Swaps in an antibody Fv against a DUF3768 domain

A lysine stood out at this site on the DUF3768 domain-containing protein from Rhodobacterales: a positive charge on a strand, just ahead of three consecutive leucines. All structures here were predicted, and every effect on binding was judged from the modelled interface, never measured.

Target: MSGTQWRTAAETTAMIRDLNDAFRKDLRGGKLLLSSGIIAKLGNETAALLRAISDFDHFSADDDPYGEHDFGCTSWQGDPIFWKIDYLDADTVLGYPDPADPDQTVRVLTVMMAWEY

Starting Fv: VH: QVQLVQSGAEVKKPGASVKVSCRASGYFDDLYSNSWVRQAPGQGLEWMGWITPLLDRTDYSQKLQGRVTMTTDTSTNTVYMELRTLQSDDTAVYYCARGLPWFIITPSDEDIDVWGQGTTVTVSS VL: DVVMTQSPLSLPVTLGQPASISCRSSQSLLYVRGNNDLNWFQQGPGQSPRRLIYKASNRDSGVPDRFSGSGSGTDFTLKISRVEAEDVGVYYCMQDKYERYTFGGGTKVEIK

Predicted structure:
Amino acid sequence: MSGTQWRTAAETTAMIRDLNDAFRKDLRGGKLLLSSGIIAKLGNETAALLRAISDFDHFSADDDPYGEHDFGCTSWQGDPIFWKIDYLDADTVLGYPDPADPDQTVRVLTVMMAWEY
Amino acid sequence: QVQLVQSGAEVKKPGASVKVSCRASGYFDDLYSNSWVRQAPGQGLEWMGWITPLLDRTDYSQKLQGRVTMTTDTSTNTVYMELRTLQSDDTAVYYCARGLPWFIITPSDEDIDVWGQGTTVTVSS
Amino acid sequence: DVVMTQSPLSLPVTLGQPASISCRSSQSLLYVRGNNDLNWFQQGPGQSPRRLIYKASNRDSGVPDRFSGSGSGTDFTLKISRVEAEDVGVYYCMQDKYERYTFGGGTKVEIK
Repeated sequence: MSGTQWRTAAETTAMIRDLNDAFRKDLRGGKLLLSSGIIAKLGNETAALLRAISDFDHFSADDDPYGEHDFGCTSWQGDPIFWKIDYLDADTVLGYPDPADPDQTVRVLTVMMAWEY
Repeated sequence: QVQLVQSGAEVKKPGASVKVSCRASGYFDDLYSNSWVRQAPGQGLEWMGWITPLLDRTDYSQKLQGRVTMTTDTSTNTVYMELRTLQSDDTAVYYCARGLPWFIITPSDEDIDVWGQGTTVTVSS
Repeated sequence: DVVMTQSPLSLPVTLGQPASISCRSSQSLLYVRGNNDLNWFQQGPGQSPRRLIYKASNRDSGVPDRFSGSGSGTDFTLKISRVEAEDVGVYYCMQDKYERYTFGGGTKVEIK
């Protein structure tokens, strides 16, 4: 079906999803936040975990009900790890930017142990 | 505890290349990155780039993009900076430094700040 | 790139007196978690740089408490409450908010 003069909710969701998927791969345009538990657990293995998060594709309706790919859970060496993407206004730390507009938005990938959620 | 030891002084002619090494002693954590900073005689500090093993990623200053390459050798805990097409204004002391890269946030506000001793590179005709 | 402007360029100081160095950025350095991504470095004669202050106001390990950093947004200050002989050298501010780090031009502190 042809697009309209403005975006549908589904088109906006797909744009957000594509931006989130791209961000997980190289973290460009944003920052990575590592929890205390992640730092204490992983040592020299953090690169391998981040690569696993970059390649993550096991989104389910329970964990990703809106299809934005902004949260996931994975197992690392027997321990459950959560990751999420938050959106900050590029000019403030408390803004609520448009996640579909990368010029407005600084993405923050947070990686944490499940018990730190 | 990490110490950074750099290769010795170099004298080069214009148009040549130089490759400076920086070897880390002690624990090497892939979370931390190596930065290269240079200082021309009597001048201030100039950031050249990062190499970030965590993401297999390099980030270079715009001024040096295309002339600089940074690499690692994990078997020897060594990072390298190669600067090509040298000119006389590339004469400087070249420092390696280690810390958290700009895009990583940790719960602690503390960060590692370790610098090598510097490597003098002289480019003269 | 973010332009970092320091003043003064040269700062002669009497031993035991305070010193104050100003740094201004062309863009706000306030960022994630309310932090300002501004650092201060000290470089003694013939030595490698050493970080004194990170995130605008936090002293690095082993830095004497006579050094303090303050400011937010675009305007920052490094203060030395009582200058000692070992404080001679050049002081640089540096921003690490963005991918391409930038240094200020430096402030040379010397004993008059």

Numbering runs sequentially along each chain. Binder residues carry VH or VL, and unlabelled residues are the target's. In the starting model, CDR-H3 paired its backbone with Leu32 and Leu34, CDR-H1 and CDR-H2 met the helix bearing Thr46 and Ala47, and CDR-L1 lay against Lys31. Each variant was compared with the reference, meaning the best design up to then.

1. VH F103D with VL Y31F ranked far lower. In CDR-H3, VH Asp103 kept the backbone hydrogen bond to Leu32 but lost the ring's contact with Leu27, while VL Phe31 touched Lys31 and Val106 as the tyrosine had. Replacing a hydrophobic contact with a carboxylate was the likelier problem.

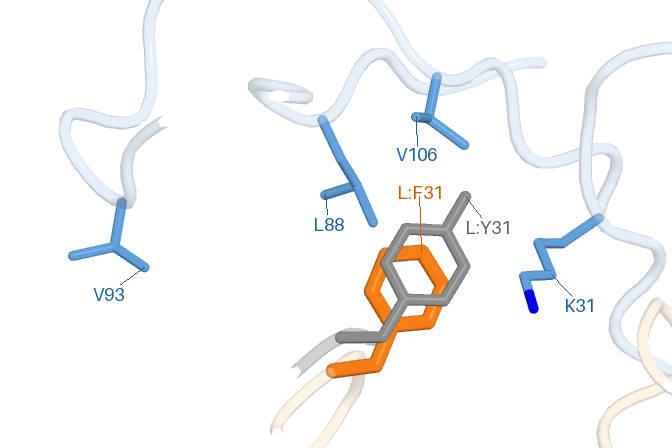
VL Y31F near Lys31 and Val106, with the old side chain gray, the new one orange and target residues blue. Only one of the repeated predictions is pictured each time, with dashes for its possible hydrogen bonds; a bond that most other predictions lack is treated as absent in the text.

2. VH L54R and VL D37L together fell far below the reference. VH Leu54 had rested on Thr46, Ala47 and Leu50, and VL Asp37 had grazed Lys31. The variant could not be placed reliably, so its contacts offered no explanation, though arginine seemed a poor match for that largely nonpolar helix face.

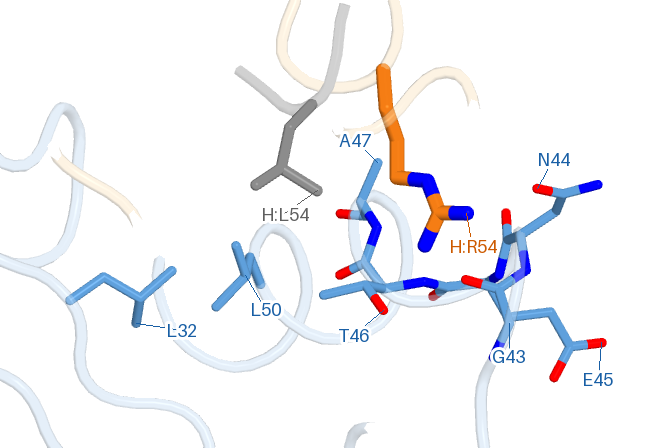
VH L54R laid onto the earlier design's pose, near Thr46, Ala47 and Leu50.

3. VL Y31F plus VL R33E ranked higher and became the reference. VL Phe31 stayed against Lys31 but left Val106. VL Arg33 had only brushed Val93, and the glutamate found no stable partner. VH Leu55 gained contact with Asp26. These small shifts did not explain the gain, although a more negative CDR-L1 might have suited nearby Lys31.

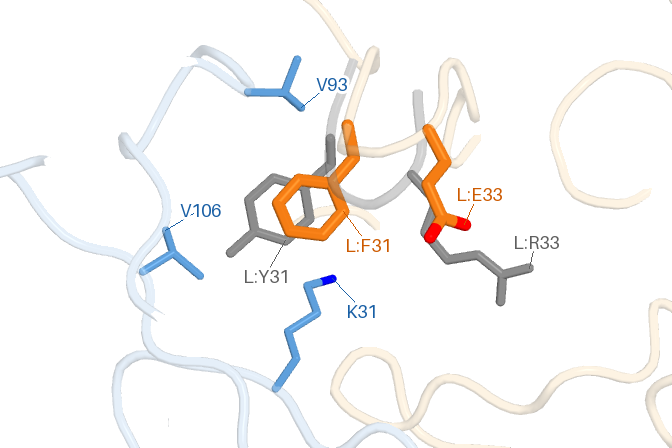
VL Y31F and R33E with Lys31, Val93 and Val106.

4. Combining VH L31I, I104W and T106M with VL V32W gave a lower rank. VL Trp32 reached beyond Leu88 to Leu33 and Val108, and VH Trp104 traded Leu32 for Leu34. However, VH Ile31 lost Leu34, VH Met106 lost Ile39, and VH Asp30 gave up hydrogen bonds to Asn44 and Thr46. The added bulk apparently did not make up for those losses.

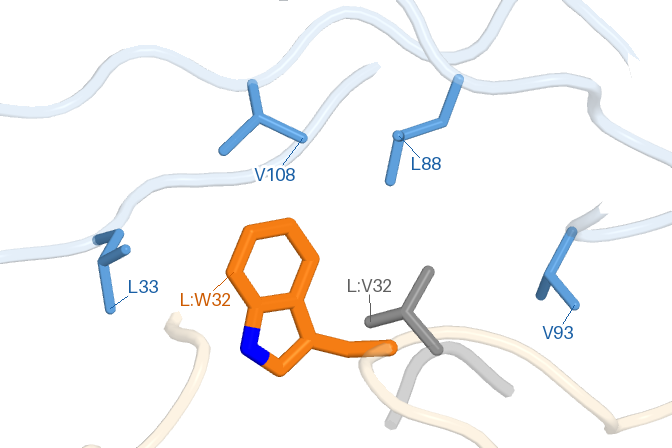
VL V32W beside Leu33, Leu88 and Val108.

5. VH I104L with VH I105E also ranked lower. VH Leu104 touched Leu34 as well as Leu32. VH Glu105 kept the strand pairing and the Leu33 contact, and formed a salt bridge with Lys31. The VH Thr58 backbone bond to Arg28 disappeared, but otherwise the contacts looked favorable and left the drop unexplained.

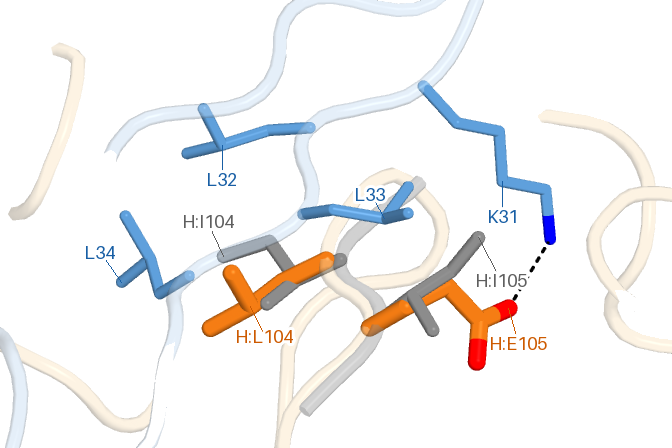
VH I104L and I105E along Lys31, Leu32, Leu33 and Leu34.

6. A variant carrying VH F28H, T58G and F103A with VL V32W landed far lower. VH His28 lost a faint contact with Asn44, and VH Gly58 lost the bond to Arg28. VL Trp32 again spread onto Leu33 and Val108, and VH Asp30 again lost hydrogen bonds. VH Ala103 kept its backbone bond but could not reach Leu27, which echoed variant 1 and suggested that this leucine needed covering.

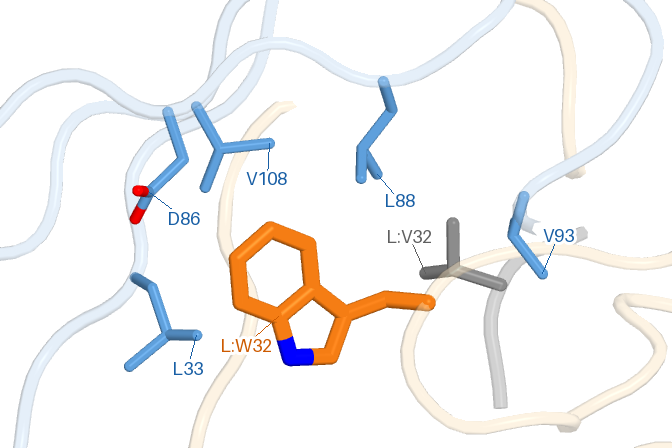
VL V32W among Leu33, Leu88 and Val108.

7. Pairing VH D30E with VH I105P sent the rank far down. VH Glu30 exchanged the aspartate's contacts with Asn44, Thr46 and Ala47 for a salt bridge to Arg51. VH Pro105 still touched Leu33 but lost Lys31 and the backbone bonds to Leu32 and Leu34. Proline has no amide hydrogen to donate, so broken strand pairing was the probable cause.

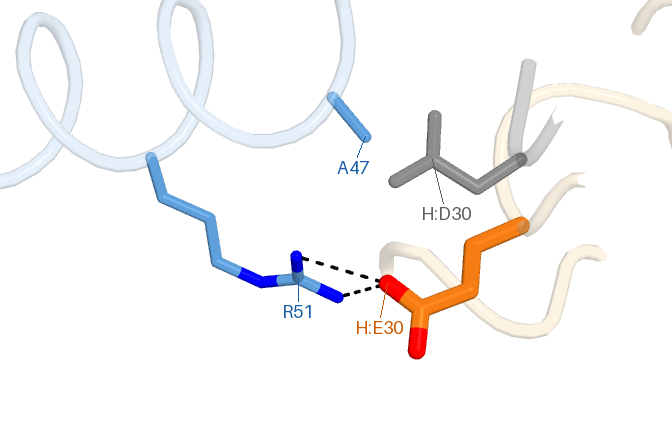
VH D30E near Ala47 and Arg51, with the old binder laid onto the new pose.

8. VH I104W and VH I105V ranked far lower as a pair. The binder shifted, VH Trp104 moved from Leu32 to Leu34 and Ile39, and VH Val105 only skimmed the strand, without its backbone bonds. VH Asp30 also let go of Asn44. Valine normally suits strands, so the large indole next door may have displaced the loop.

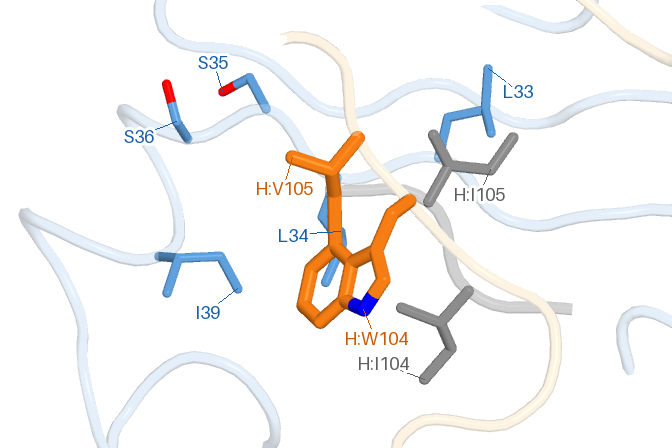
VH I104W and I105V near Leu33, Leu34 and Ile39, with the old binder laid onto the new pose.

9. With VH D30R, L55I, D59L and I105L, the design ranked lower. VH Leu105 preserved the isoleucine's contacts. VH Arg30, however, merely brushed Ala47, VH Ile55 drew back from Asp26, Leu27 and Leu50, and VH Leu59 could not keep the salt bridge to Arg28. Removing acids near the target's arginines plausibly contributed.

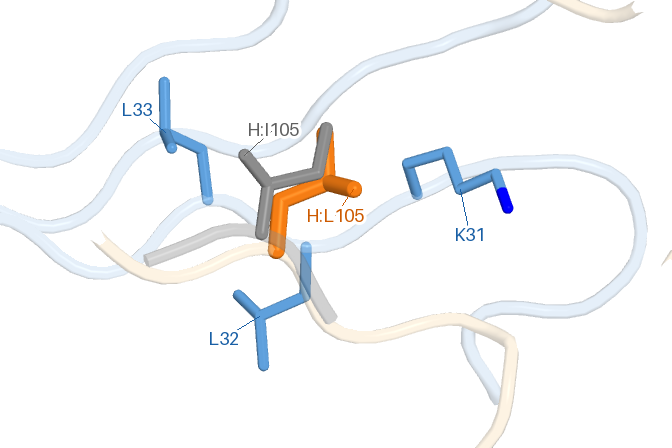
VH I105L next to Lys31, Leu32 and Leu33.

10. VH I104L with VH I105Q came out lower. VH Gln105 held the strand pairing and Leu33 but lost Lys31, and VH Leu104 again added Leu34. As in variant 5, the VH Thr58 bond to Arg28 vanished. The shared leucine swap became a suspect, though it was never tested alone.

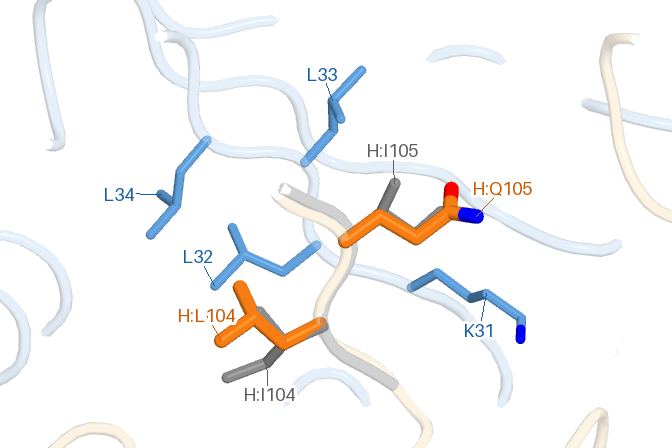
VH I104L and I105Q along the strand from Lys31 to Leu34.

11. The four swaps VH L55V, F103I, T106Y and P107L ranked far lower. VH Ile103 retained both Leu27 and its backbone bond, while VH Val55 kept only Leu27. VH Tyr106 lost Ile39, and VH Leu107 abandoned the proline's seat on Ser35, Ser36 and Ile39. Detaching this end of CDR-H3 was a plausible cause.

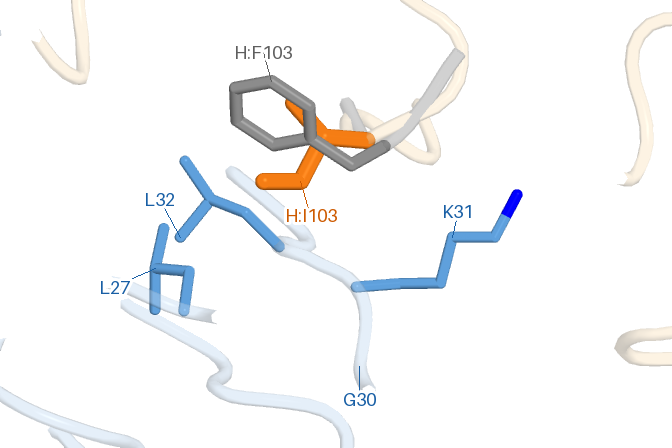
VH F103I near Leu27, Lys31 and Leu32.

12. VH D30E, L31I, I105E and T106I together ranked higher, and all were carried forward. VH Glu30 traded its helix-side hydrogen bonds for a salt bridge to Arg51, and VH Glu105 bridged to Lys31 with the strand pairing intact. VH Ile31 kept Thr46 but left Leu34, which VH Ile106 now covered along with Ile39. The first three swaps had each appeared in lower-ranked variants, so context evidently mattered. The new hydrophobic contact from VH Ile106 may have helped, but no variant isolated it.

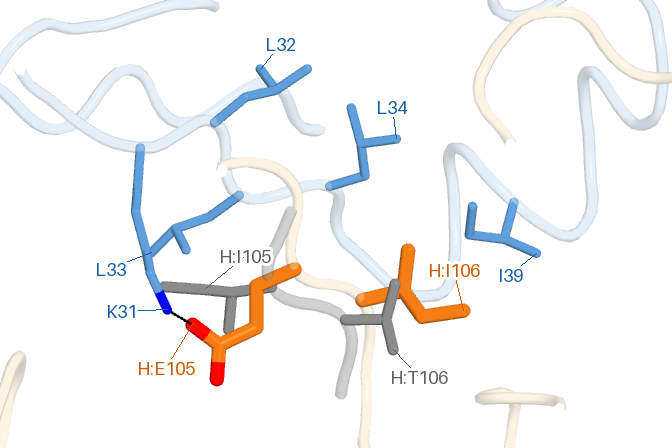
VH I105E and T106I with Lys31, Leu33, Leu34 and Ile39.

13. Introducing VH I104N and VL D37K dropped the design far below the reference. VH Ile104 had lain against Leu32, and VL Asp37 had by now formed a salt bridge with Lys31. No dependable binding pose emerged. A polar amide facing leucine and a lysine facing lysine were both reasonable suspects.

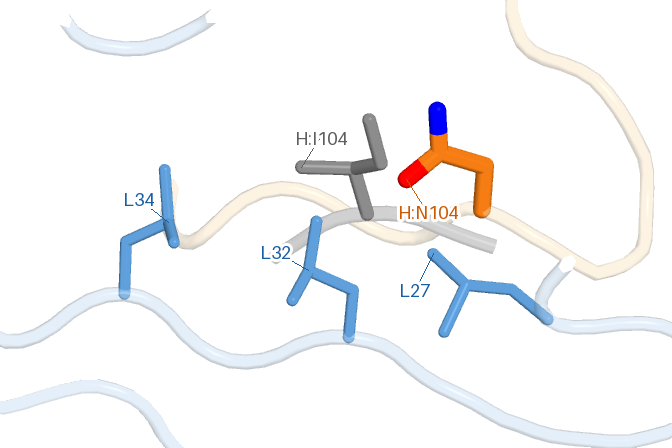
VH I104N near Leu27, Leu32 and Leu34.

14. VH L55V with VL N35E ranked higher and was kept. VH Val55 touched Asp26 and Leu27 just as the leucine had, and VL position 35 had no lasting target contact before or after. VH Leu54 even lost a backbone bond to Arg51. The contacts did not account for the gain, though extra negative charge in CDR-L1 again accompanied it.

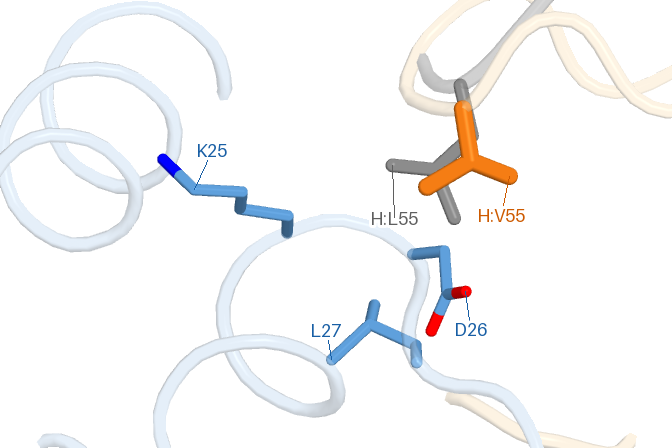
VH L55V beside Lys25, Asp26 and Leu27.

Variant 14 was the overall best and ranked far higher than the start, with a confidently predicted interface. It carried VH D30E, L31I, L55V, I105E and T106I, plus VL Y31F, R33E and N35E.

Final Fv: VH: QVQLVQSGAEVKKPGASVKVSCRASGYFDEIYSNSWVRQAPGQGLEWMGWITPLVDRTDYSQKLQGRVTMTTDTSTNTVYMELRTLQSDDTAVYYCARGLPWFIEIPSDEDIDVWGQGTTVTVSS VL: DVVMTQSPLSLPVTLGQPASISCRSSQSLLFVEGENDLNWFQQGPGQSPRRLIYKASNRDSGVPDRFSGSGSGTDFTLKISRVEAEDVGVYYCMQDKYERYTFGGGTKVEIK

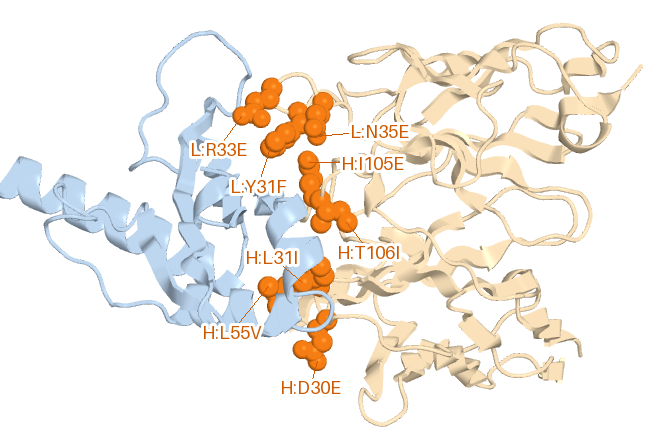
The final complex, with the target pale blue, the binder pale orange and side chains that differ from the start as orange spheres.

The predictions favored a CDR-H3 whose backbone paired with Leu32 and Leu34 through VH positions 103 and 105. Around that pairing they favored hydrophobic side chains: VH Phe103 on Leu27, VH Ile104 on Leu32 and VH Ile106 on Leu34 and Ile39, followed by VH Pro107 against Ser35 and Ser36. Aliphatic residues at VH 31, 54 and 55 covered the neighboring helices and Leu27, while VL Phe31 and Val32 met Lys31, Val106 and Leu88. Acids suited the basic residues, with VH Glu105 and VL Asp37 at Lys31 and VH Glu30 at Arg51.

Since swaps always came in groups, the warnings rest on inference. The predictions argued against proline at VH 105, small or charged residues at VH 103, replacing VH Ile104, bulky residues at VH 106 or VL 32, and new positive charges facing Lys31 or the Arg51 helix.